Lecture notes: a nanobody on a bacterial mRNA interferase, one mutation at a time

The target is an mRNA interferase from bacteria, an enzyme of the kind that cuts messenger RNA. The binder is a nanobody, a single antibody domain of 122 residues that reaches its target mainly through three loops, CDR1, CDR2 and CDR3. Both chains are numbered sequentially from their first residue as shown, so the nanobody numbers do not follow an antibody numbering scheme.

Target sequence: MHIKRGHLYIVDFNPRVRTKPGKLRPALVVQSNLVNEAGYPSTIVIPTTSKLIDDPGILRYRLPKGTGALDCDSDLLLGQLIAVANESFSKELGALPESAIEEIERRIKTILSL

Starting nanobody sequence: QVQLVESGGGSVQPGESLRLSCQASGRLSSLNIMAWYRQAPGKQRELVARIFGNGGTKYGDSAWGRFTISRDNTRNTVYLQMTSLNVEDTAVYYCNGEKIRTGDDYTSTDYWGRGTQVTVSS

Backbone model:
Amino acid sequence: MHIKRGHLYIVDFNPRVRTKPGKLRPALVVQSNLVNEAGYPSTIVIPTTSKLIDDPGILRYRLPKGTGALDCDSDLLLGQLIAVANESFSKELGALPESAIEEIERRIKTILSL
Amino acid sequence: QVQLVESGGGSVQPGESLRLSCQASGRLSSLNIMAWYRQAPGKQRELVARIFGNGGTKYGDSAWGRFTISRDNTRNTVYLQMTSLNVEDTAVYYCNGEKIRTGDDYTSTDYWGRGTQVTVSS
Repeated sequence: MHIKRGHLYIVDFNPRVRTKPGKLRPALVVQSNLVNEAGYPSTIVIPTTSKLIDDPGILRYRLPKGTGALDCDSDLLLGQLIAVANESFSKELGALPESAIEEIERRIKTILSL
Repeated sequence: QVQLVESGGGSVQPGESLRLSCQASGRLSSLNIMAWYRQAPGKQRELVARIFGNGGTKYGDSAWGRFTISRDNTRNTVYLQMTSLNVEDTAVYYCNGEKIRTGDDYTSTDYWGRGTQVTVSS
């Protein structure tokens, strides 16, 4: 599978489950394509949740229903950047609009003091 | 409960064009991802083109630049416009649709058509 920055994928966030696969949910790849194309065995992503909250501030970015293949409104959890093994990736759900990527990048810079 | 029926296949000469259609018997709008796959004799099924609910597209390496996938929800139809066909494009072409739920508990149901034959020969 070709993992690309700015695309959503279904990711297994708890693959070490004793009785079943972990939690499968959409996540946005934010790792540079330079690293992705070099064959690095893990990928930095931002997970989503469909459990929305009011007034989320800078730490969440809303992805409306219809972003890629999303079937419901979801929030990117910008405070939860996480590296996952490439084996945890499955279905590609499509790309975010460039304007969304630019705003997400601005927020990540703020969150990380970069 | 969704049935997918391909049409538009046939025999053509190299360099010619062909448009495949895939008609859904249910509501096409309930399928978040639509795709065309193909399988040549003795080869594994491969992605030709994919279209997402937002209209975004992805193409397989063999199709890039020559084929175009499109979606018409009012006609419940997905198209594959194929141009500059060559002998290596000879295959059965399959329509695929996925009904997915992308909330915190992801699920997916695939629907497949029976395929339509495309033959490119002189």

All structures here are computed, not measured, and so are the outcomes: each mutation's effect is inferred by having a structure prediction model score the interface and comparing the scores. Whether any of these nanobodies binds in reality is unknown.

In the starting design, all three loops meet the target. In CDR1, N32 hydrogen-bonds through its side chain to the backbone of target A69, and I33 lies against target A69 and K91. In CDR2, F52 covers the target strand E92, L93 and G94, N54 pairs backbone to backbone with target G68, and K58 forms a salt bridge with target E92. R50, also in CDR2, sits close to target K91, a residue of the same charge.

CDR3 contributes the most. Its E98 forms a salt bridge with target K91, I100 touches target A69, and T102 rests on target L70 while hydrogen-bonding to target D71. D104 forms a salt bridge with target R25 and hydrogen-bonds to target T49 and S50, and Y106 lies over target I10 and L24. This design is the first reference. Each trial changes the current reference, and a variant replaces it only if it is predicted to do better.

Trial 1 makes the mutation G to Y at position 103, in CDR3. The glycine has only slight contact with the target, spread over L24, R25, P26, S50, D71 and C72. The mutation is predicted to leave binding about where it was, so the reference stays. Y103 now lies against target S50 and C72, and its backbone hydrogen-bonds to target D71. The added ring finds contacts, but they bring no predicted gain, and the contacts do not say why.

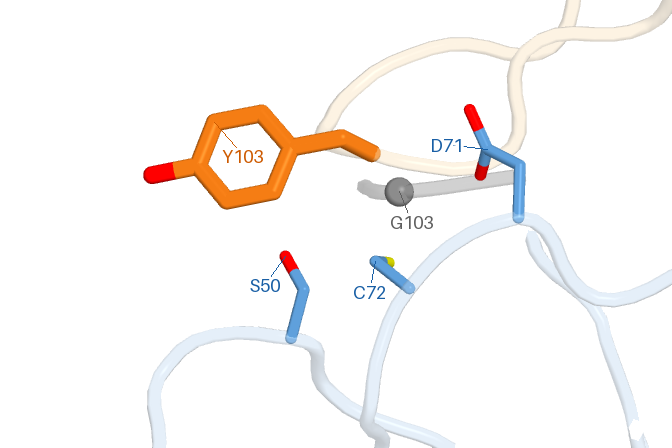
Close-up of G to Y at position 103, with the old side chain in gray, the new one in orange and target residues S50, D71 and C72 in blue. In every panel, a dashed line is a polar contact in that particular model; the description keeps to bonds found in a majority of the models.

Trial 2 makes the mutation I to V at position 33, in CDR1, where the isoleucine lies against target A69 and K91. Stability of the complex is predicted to be nearly unchanged, and the reference is kept. V33 has only a light contact with target A69, while F52 of the nanobody gains contact with target G68. Valine is smaller but still hydrophobic, which probably explains why the swap is tolerated.

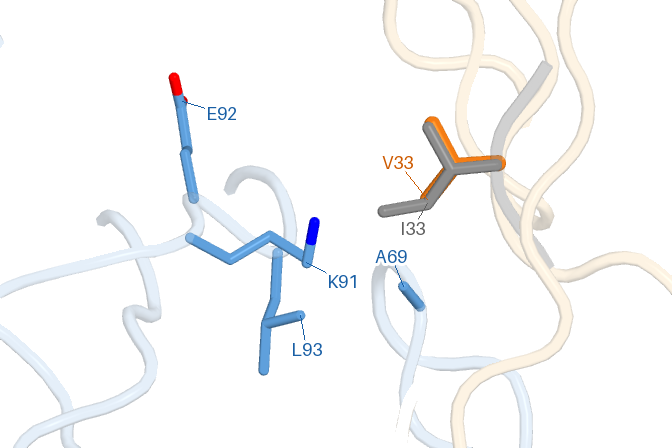
Close-up of I to V at position 33, with target residues A69, K91, E92 and L93.

Trial 3 combines three CDR3 mutations: R to Y at position 101, T to V at position 102 and D to Q at position 104. R101 only grazes target D71. T102 rests on target L70 and hydrogen-bonds to D71 through both backbone and side chain. D104 holds target R25 by a salt bridge and hydrogen-bonds to T49 and S50. Together, the three are predicted to destabilize the complex strongly, and the reference stands. V102 keeps a backbone hydrogen bond to target D71 and adds one to R25, but its side chain can no longer hydrogen-bond. Q104 is left with faint contacts to target L24, R25 and S50. Glutamine carries no charge, so the lost salt bridge to R25 is a likely contributor, though the trial cannot separate the three changes.

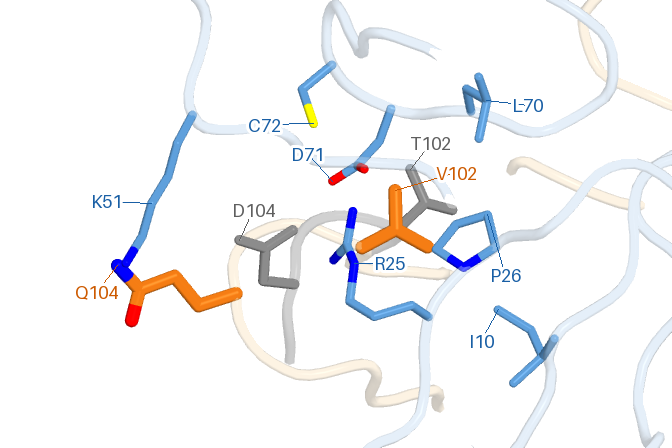
Close-up of T to V at position 102 and D to Q at position 104, with target residues I10, R25, P26, K51, L70, D71 and C72.

Trial 4 also changes three residues: N to V at position 32 and I to K at position 33, both in CDR1, and I to L at position 100 in CDR3. N32 hydrogen-bonds to the backbone of target A69, I33 touches A69 and K91, and I100 touches A69. The result is a large predicted loss, and the reference does not change. The model does not place this variant reliably, so there are no new contacts to read. One plausible factor is K33, which would bring a positive charge toward target K91, but the blame cannot be assigned from this trial.

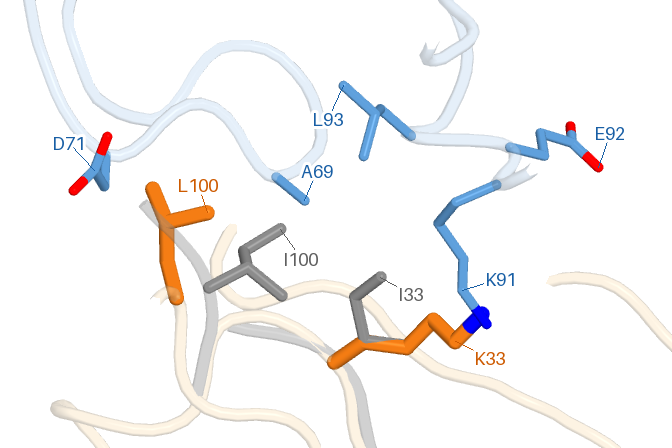
Close-up of I to K at position 33 and I to L at position 100, with the variant laid onto the earlier design's pose and target residues A69, D71, K91, E92 and L93.

Trial 5 joins N to L at position 32, R to D at position 101 and Y to F at position 106. The asparagine bonds to the backbone of target A69, the arginine grazes target D71, and the tyrosine covers target I10 and L24. This set is predicted to diminish binding severely, so it is set aside. Again the predicted pose is too uncertain to give contacts. D101 would put a negative charge near target D71, which may contribute, but the three mutations remain entangled.

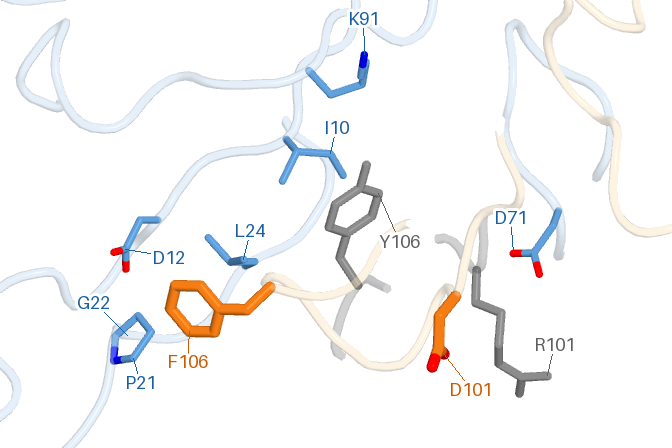
Close-up of Y to F at position 106 and R to D at position 101, with the variant laid onto the earlier design's pose and target residues I10, D12, P21, G22, L24, D71 and K91.

Trial 6 makes a single mutation, I to L at position 100, in the middle of CDR3, where the isoleucine rests on target A69. It is predicted to boost binding, a plain gain, and the variant becomes the new reference. L100 now lies against target K91 instead of A69, and D104 gains contact with target K51. Leucine is as hydrophobic as isoleucine but branches differently, which may let it settle better here. The result also suggests that L100 is not what sank the triple mutant of trial 4.

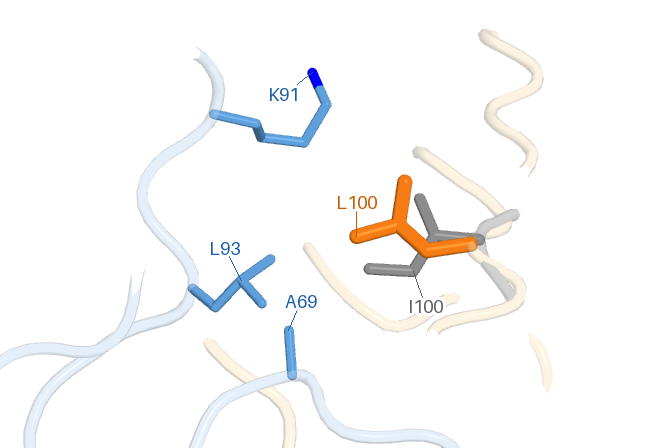
Close-up of I to L at position 100, with target residues A69, K91 and L93.

Trial 7 changes three residues on the new reference: L to F at position 31 in CDR1, and G to S at position 53 and N to S at position 54 in CDR2. L31 has no lasting contact with the target. G53 and N54 both pair backbone to backbone with target G68, and N54 also touches G68 and bonds through its side chain to the backbone of A95. The trio is predicted to stabilize the complex, another plain gain, and is carried forward whole. S53 now reaches the backbone of target G68 with its side chain, while S54 keeps the backbone pairing with G68 but gives up the bond to A95. F31 still makes no lasting contact. Small polar serines seem to suit this glycine-containing stretch, but no single mutation can be given the credit.

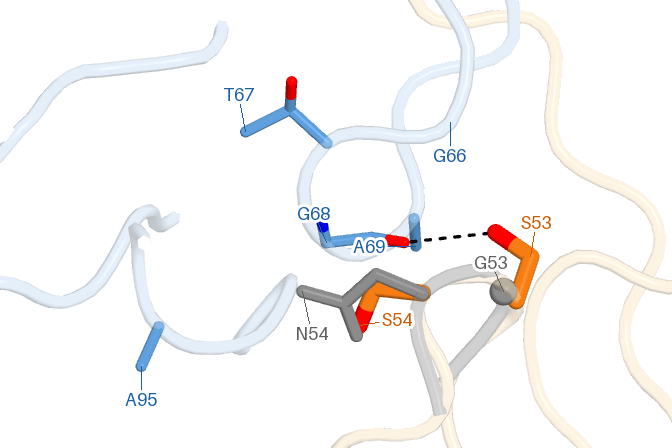
Close-up of N to S at position 54 and G to S at position 53, with target residues G66, T67, G68, A69 and A95.

Trial 8 makes the mutation K to S at position 58, at the far end of CDR2, where the lysine forms a salt bridge with target E92. The outcome is a predicted gain, and the serine variant becomes the reference. S58 hydrogen-bonds to target E92, and R50 takes up a salt bridge with that same glutamate. Nearby, D61 in the framework now hydrogen-bonds to target H2 and rests against it. A likely reading is that the shorter, uncharged serine leaves E92 free to pair with R50.

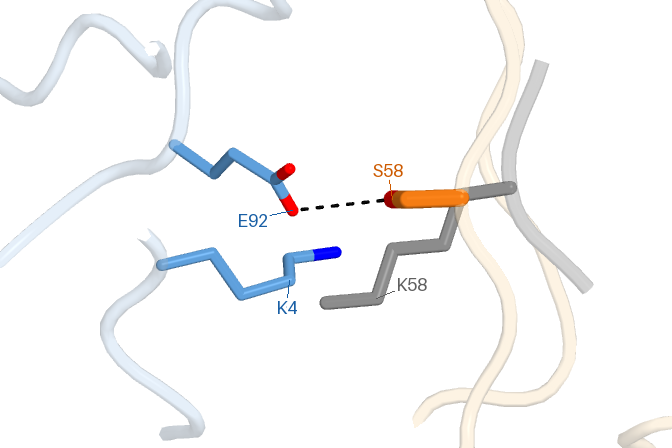
Close-up of K to S at position 58, with target residues K4 and E92.

Trial 9 brings together N to L at position 32, S to E at position 54 and Y to S at position 106. N32 holds the backbone of target A69, S54 pairs with target G68, and Y106 covers I10 and L24. The combination is predicted to destabilize the complex by a wide margin, and the reference is retained. No dependable pose emerges. Replacing the tyrosine with a small serine would remove most of the surface covering I10 and L24, a possible cause among three.

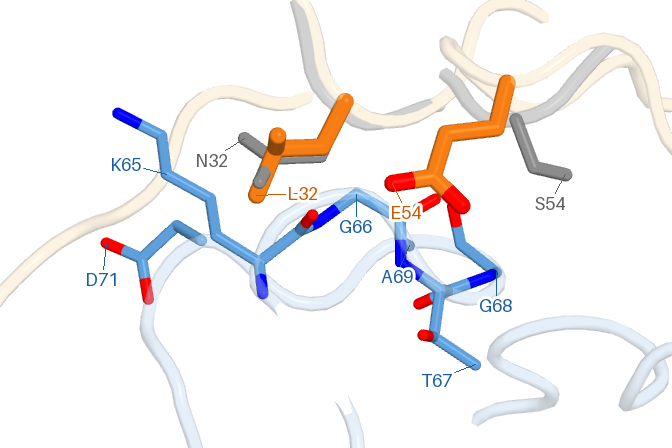
Close-up of N to L at position 32 and S to E at position 54, with the variant laid onto the earlier design's pose and target residues K65, G66, T67, G68, A69 and D71.

Trial 10 tests N to Y at position 32 alone. The asparagine bonds to the backbone of target A69 and rests on that residue. Binding is predicted to fall sharply, so the reference is unchanged. Y32 lies against target K91 and hydrogen-bonds to the backbone of E92, but I33 loses A69 and K91, and R50 loses its salt bridge with E92. The tyrosine is probably too large for this spot and displaces its neighbors' contacts.

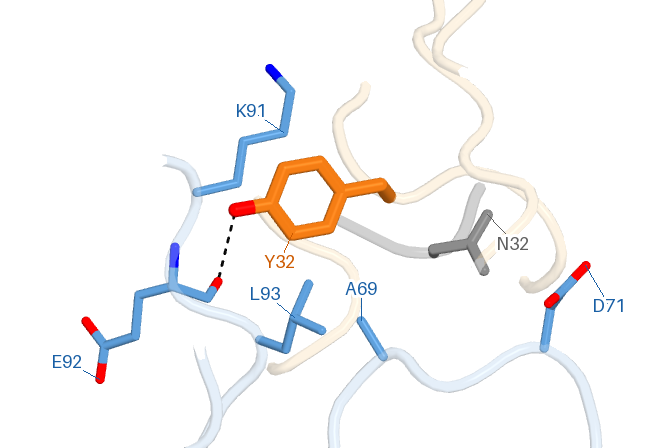
Close-up of N to Y at position 32, with target residues A69, D71, K91, E92 and L93.

Trial 11 makes the mutation L to Y at position 100, where the leucine lies against target K91. This is a large predicted loss, and leucine stays in the reference. Y100 hydrogen-bonds to the backbone of target A69 and touches L93, and Y106 gains a backbone pairing with L24. In exchange, N32 loses its bond to A69, and I33 loses both A69 and K91. Size is again the likely problem, since the new ring takes over A69 at the expense of CDR1.

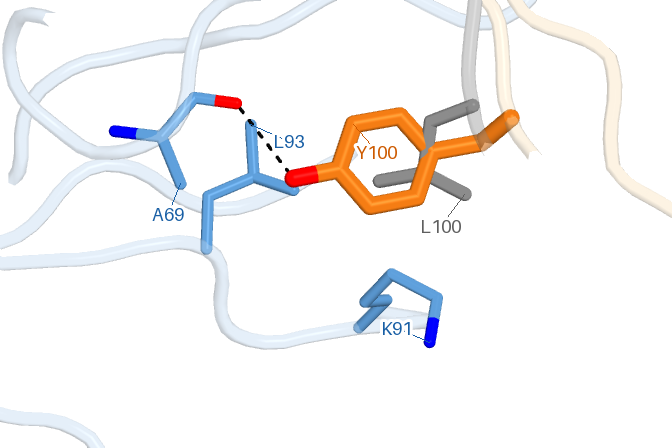
Close-up of L to Y at position 100, with target residues A69, K91 and L93.

Trial 12 makes the mutation Y to F at position 106, near the end of CDR3, where the tyrosine covers target I10 and L24. Predicted binding barely moves, and the reference is kept. F106 still covers I10 and L24 and also touches K91, while D61 no longer rests against H2. The aromatic ring seems to matter more here than the hydroxyl. This also makes F106 an unlikely culprit for trial 5.

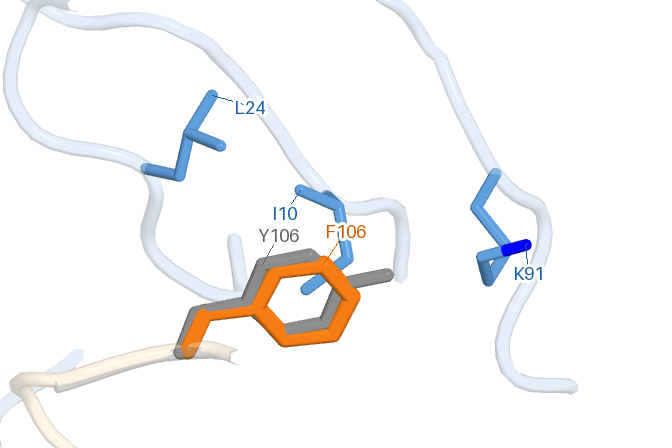
Close-up of Y to F at position 106, with target residues I10, L24 and K91.

Trial 13 combines N to K at position 32, S to N at position 58 and R to G at position 101. N32 bonds to the backbone of target A69, S58 hydrogen-bonds to target E92, and R101 grazes target D71. The three together are predicted to weaken the complex greatly, and none is adopted. The pose is not reliable enough to show what replaces the old contacts, so the cause stays open.

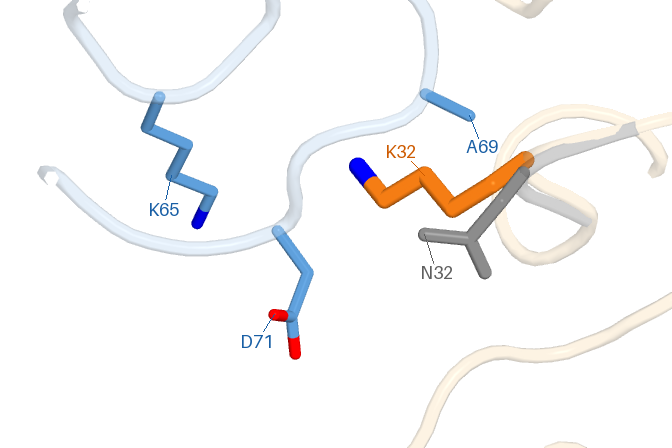
Close-up of N to K at position 32, with the variant laid onto the earlier design's pose and target residues K65, A69 and D71.

Trial 14 returns to position 106 with Y to R, again where the tyrosine covers target I10 and L24. The mutation is predicted to destabilize the complex strongly, and the tyrosine remains. R106 still touches I10 and L24, but D104 loses its hydrogen bond to T49, its side-chain bond to the backbone of S50 and its contact with S50. A likely reason is charge, since the arginine brings a positive group to a region that already holds target K91.

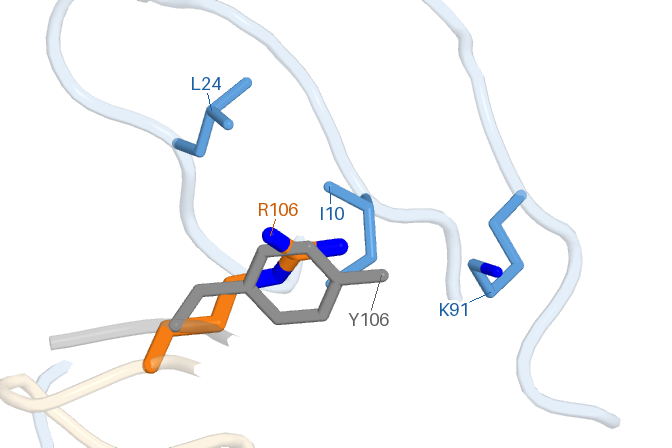
Close-up of Y to R at position 106, with target residues I10, L24 and K91.

Trial 15 makes the mutation R to H at position 101, where the arginine only grazes target D71. The predicted effect is close to nil, and the reference holds. H101 hydrogen-bonds to D71, while D61 loses its contact with H2. One new bond at this edge appears to add little.

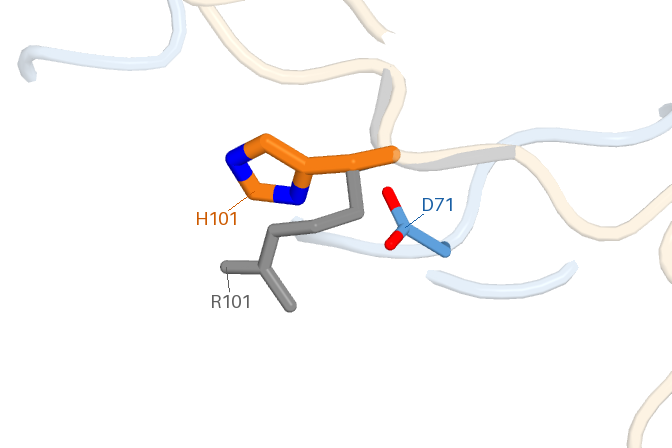
Close-up of R to H at position 101, with target residue D71.

Trial 16 makes the mutation E to D at position 98, at the start of CDR3, where the glutamate rests on target K91 and forms a salt bridge with it. Binding is predicted to be essentially the same, so the glutamate stays. D98 makes both of the same contacts with K91, which fits the idea that the negative charge counts more than the side chain's length.

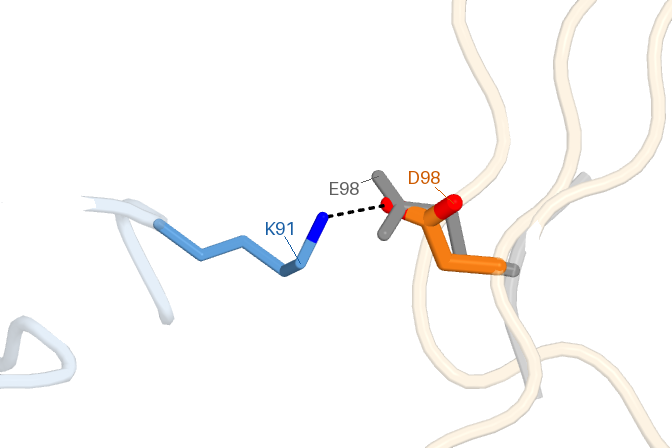
Close-up of E to D at position 98, with target residue K91.

Trial 17 makes the mutation T to E at position 102. The threonine rests on target L70 and hydrogen-bonds to target D71 through both backbone and side chain. A large predicted loss follows, and the threonine is kept. The variant has no trustworthy pose. Glutamate would place a negative charge beside D71, so repulsion is the likely reason.

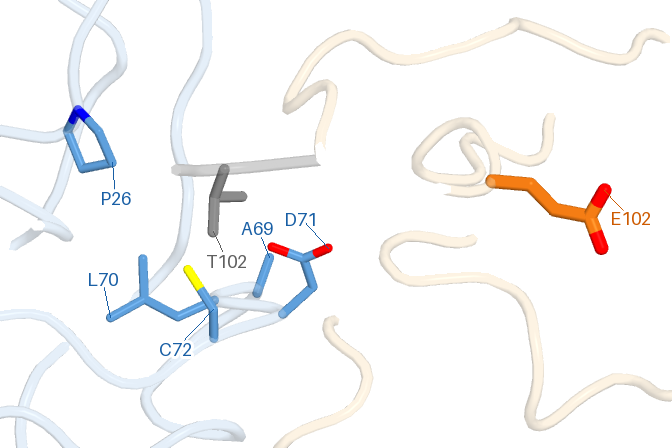
Close-up of T to E at position 102, with the variant laid onto the earlier design's pose and target residues P26, A69, L70, D71 and C72.

Trial 18 makes the mutation S to L at position 54, where the serine pairs backbone to backbone with target G68 and rests on it. The change is predicted to diminish binding heavily, and the reference stands. L54 moves its contact to target G66 and loses the pairing with G68, and D104 loses its contact with S50. The leucine is probably too bulky to sit where the small serine does.

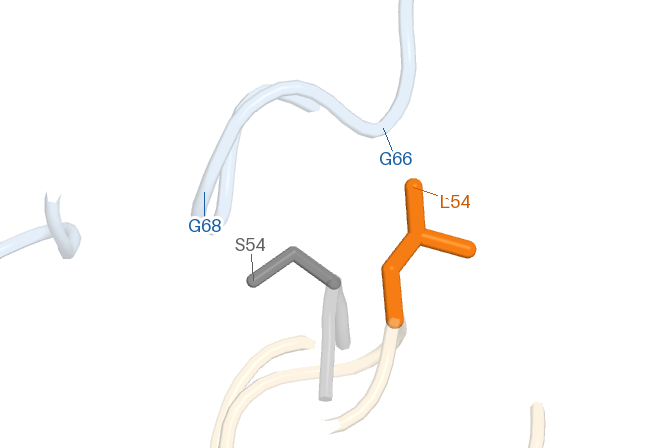
Close-up of S to L at position 54, with target residues G66 and G68.

The best design overall is therefore the reference set in trial 8. It carries L100, F31, S53, S54 and S58, and is predicted to bind far better than the starting design.

Final nanobody sequence: QVQLVESGGGSVQPGESLRLSCQASGRLSSFNIMAWYRQAPGKQRELVARIFSSGGTSYGDSAWGRFTISRDNTRNTVYLQMTSLNVEDTAVYYCNGEKLRTGDDYTSTDYWGRGTQVTVSS

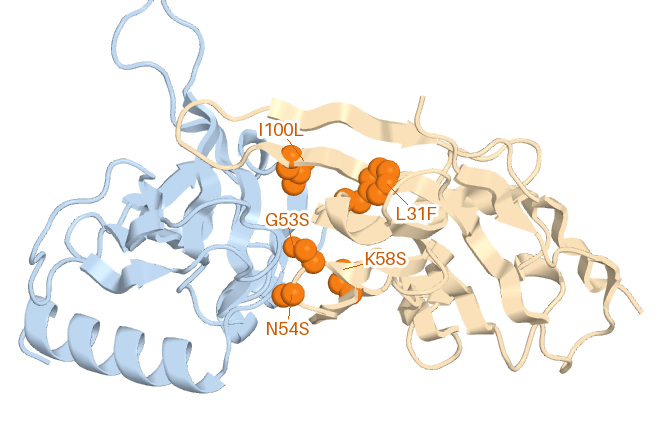
The whole final complex, with the target in pale blue, the binder in pale orange and the side chains that differ from the start as orange spheres.

What does this target want from a binder? The predictions favor a small polar residue at the center of CDR1. N32 reaches the backbone of target A69, and tyrosine there is costly on its own; valine, leucine and lysine appear only in failed combinations. Beside it, position 33 accepts isoleucine or valine, while lysine is doubtful, having been tried only alongside other changes.

Around target K91 and E92, charge and size both matter. Position 98 should be negative, and either glutamate or aspartate serves. Position 100 favors leucine over isoleucine, and tyrosine is to be avoided. At position 58, serine is preferred to lysine, in a setting where R50 can pair with E92. Near target G68, position 54 suits serine but not leucine. The serine at position 53 and the phenylalanine at position 31 arrived in the same step as S54, so their separate value is unknown.

At the other end of the interface, position 106 wants an aromatic ring over target I10 and L24. Tyrosine and phenylalanine are about equal, and arginine is to be avoided. Position 102 favors threonine beside target D71, and glutamate is a poor choice. D104 is worth keeping for its salt bridge with target R25, although its replacement was tested only in company. Positions 101 and 103 look more forgiving: histidine at the first and tyrosine at the second change little. In short, the predictions favor matching charge to charge, keeping side chains small near A69 and G68, and saving the aromatic ring for I10 and L24.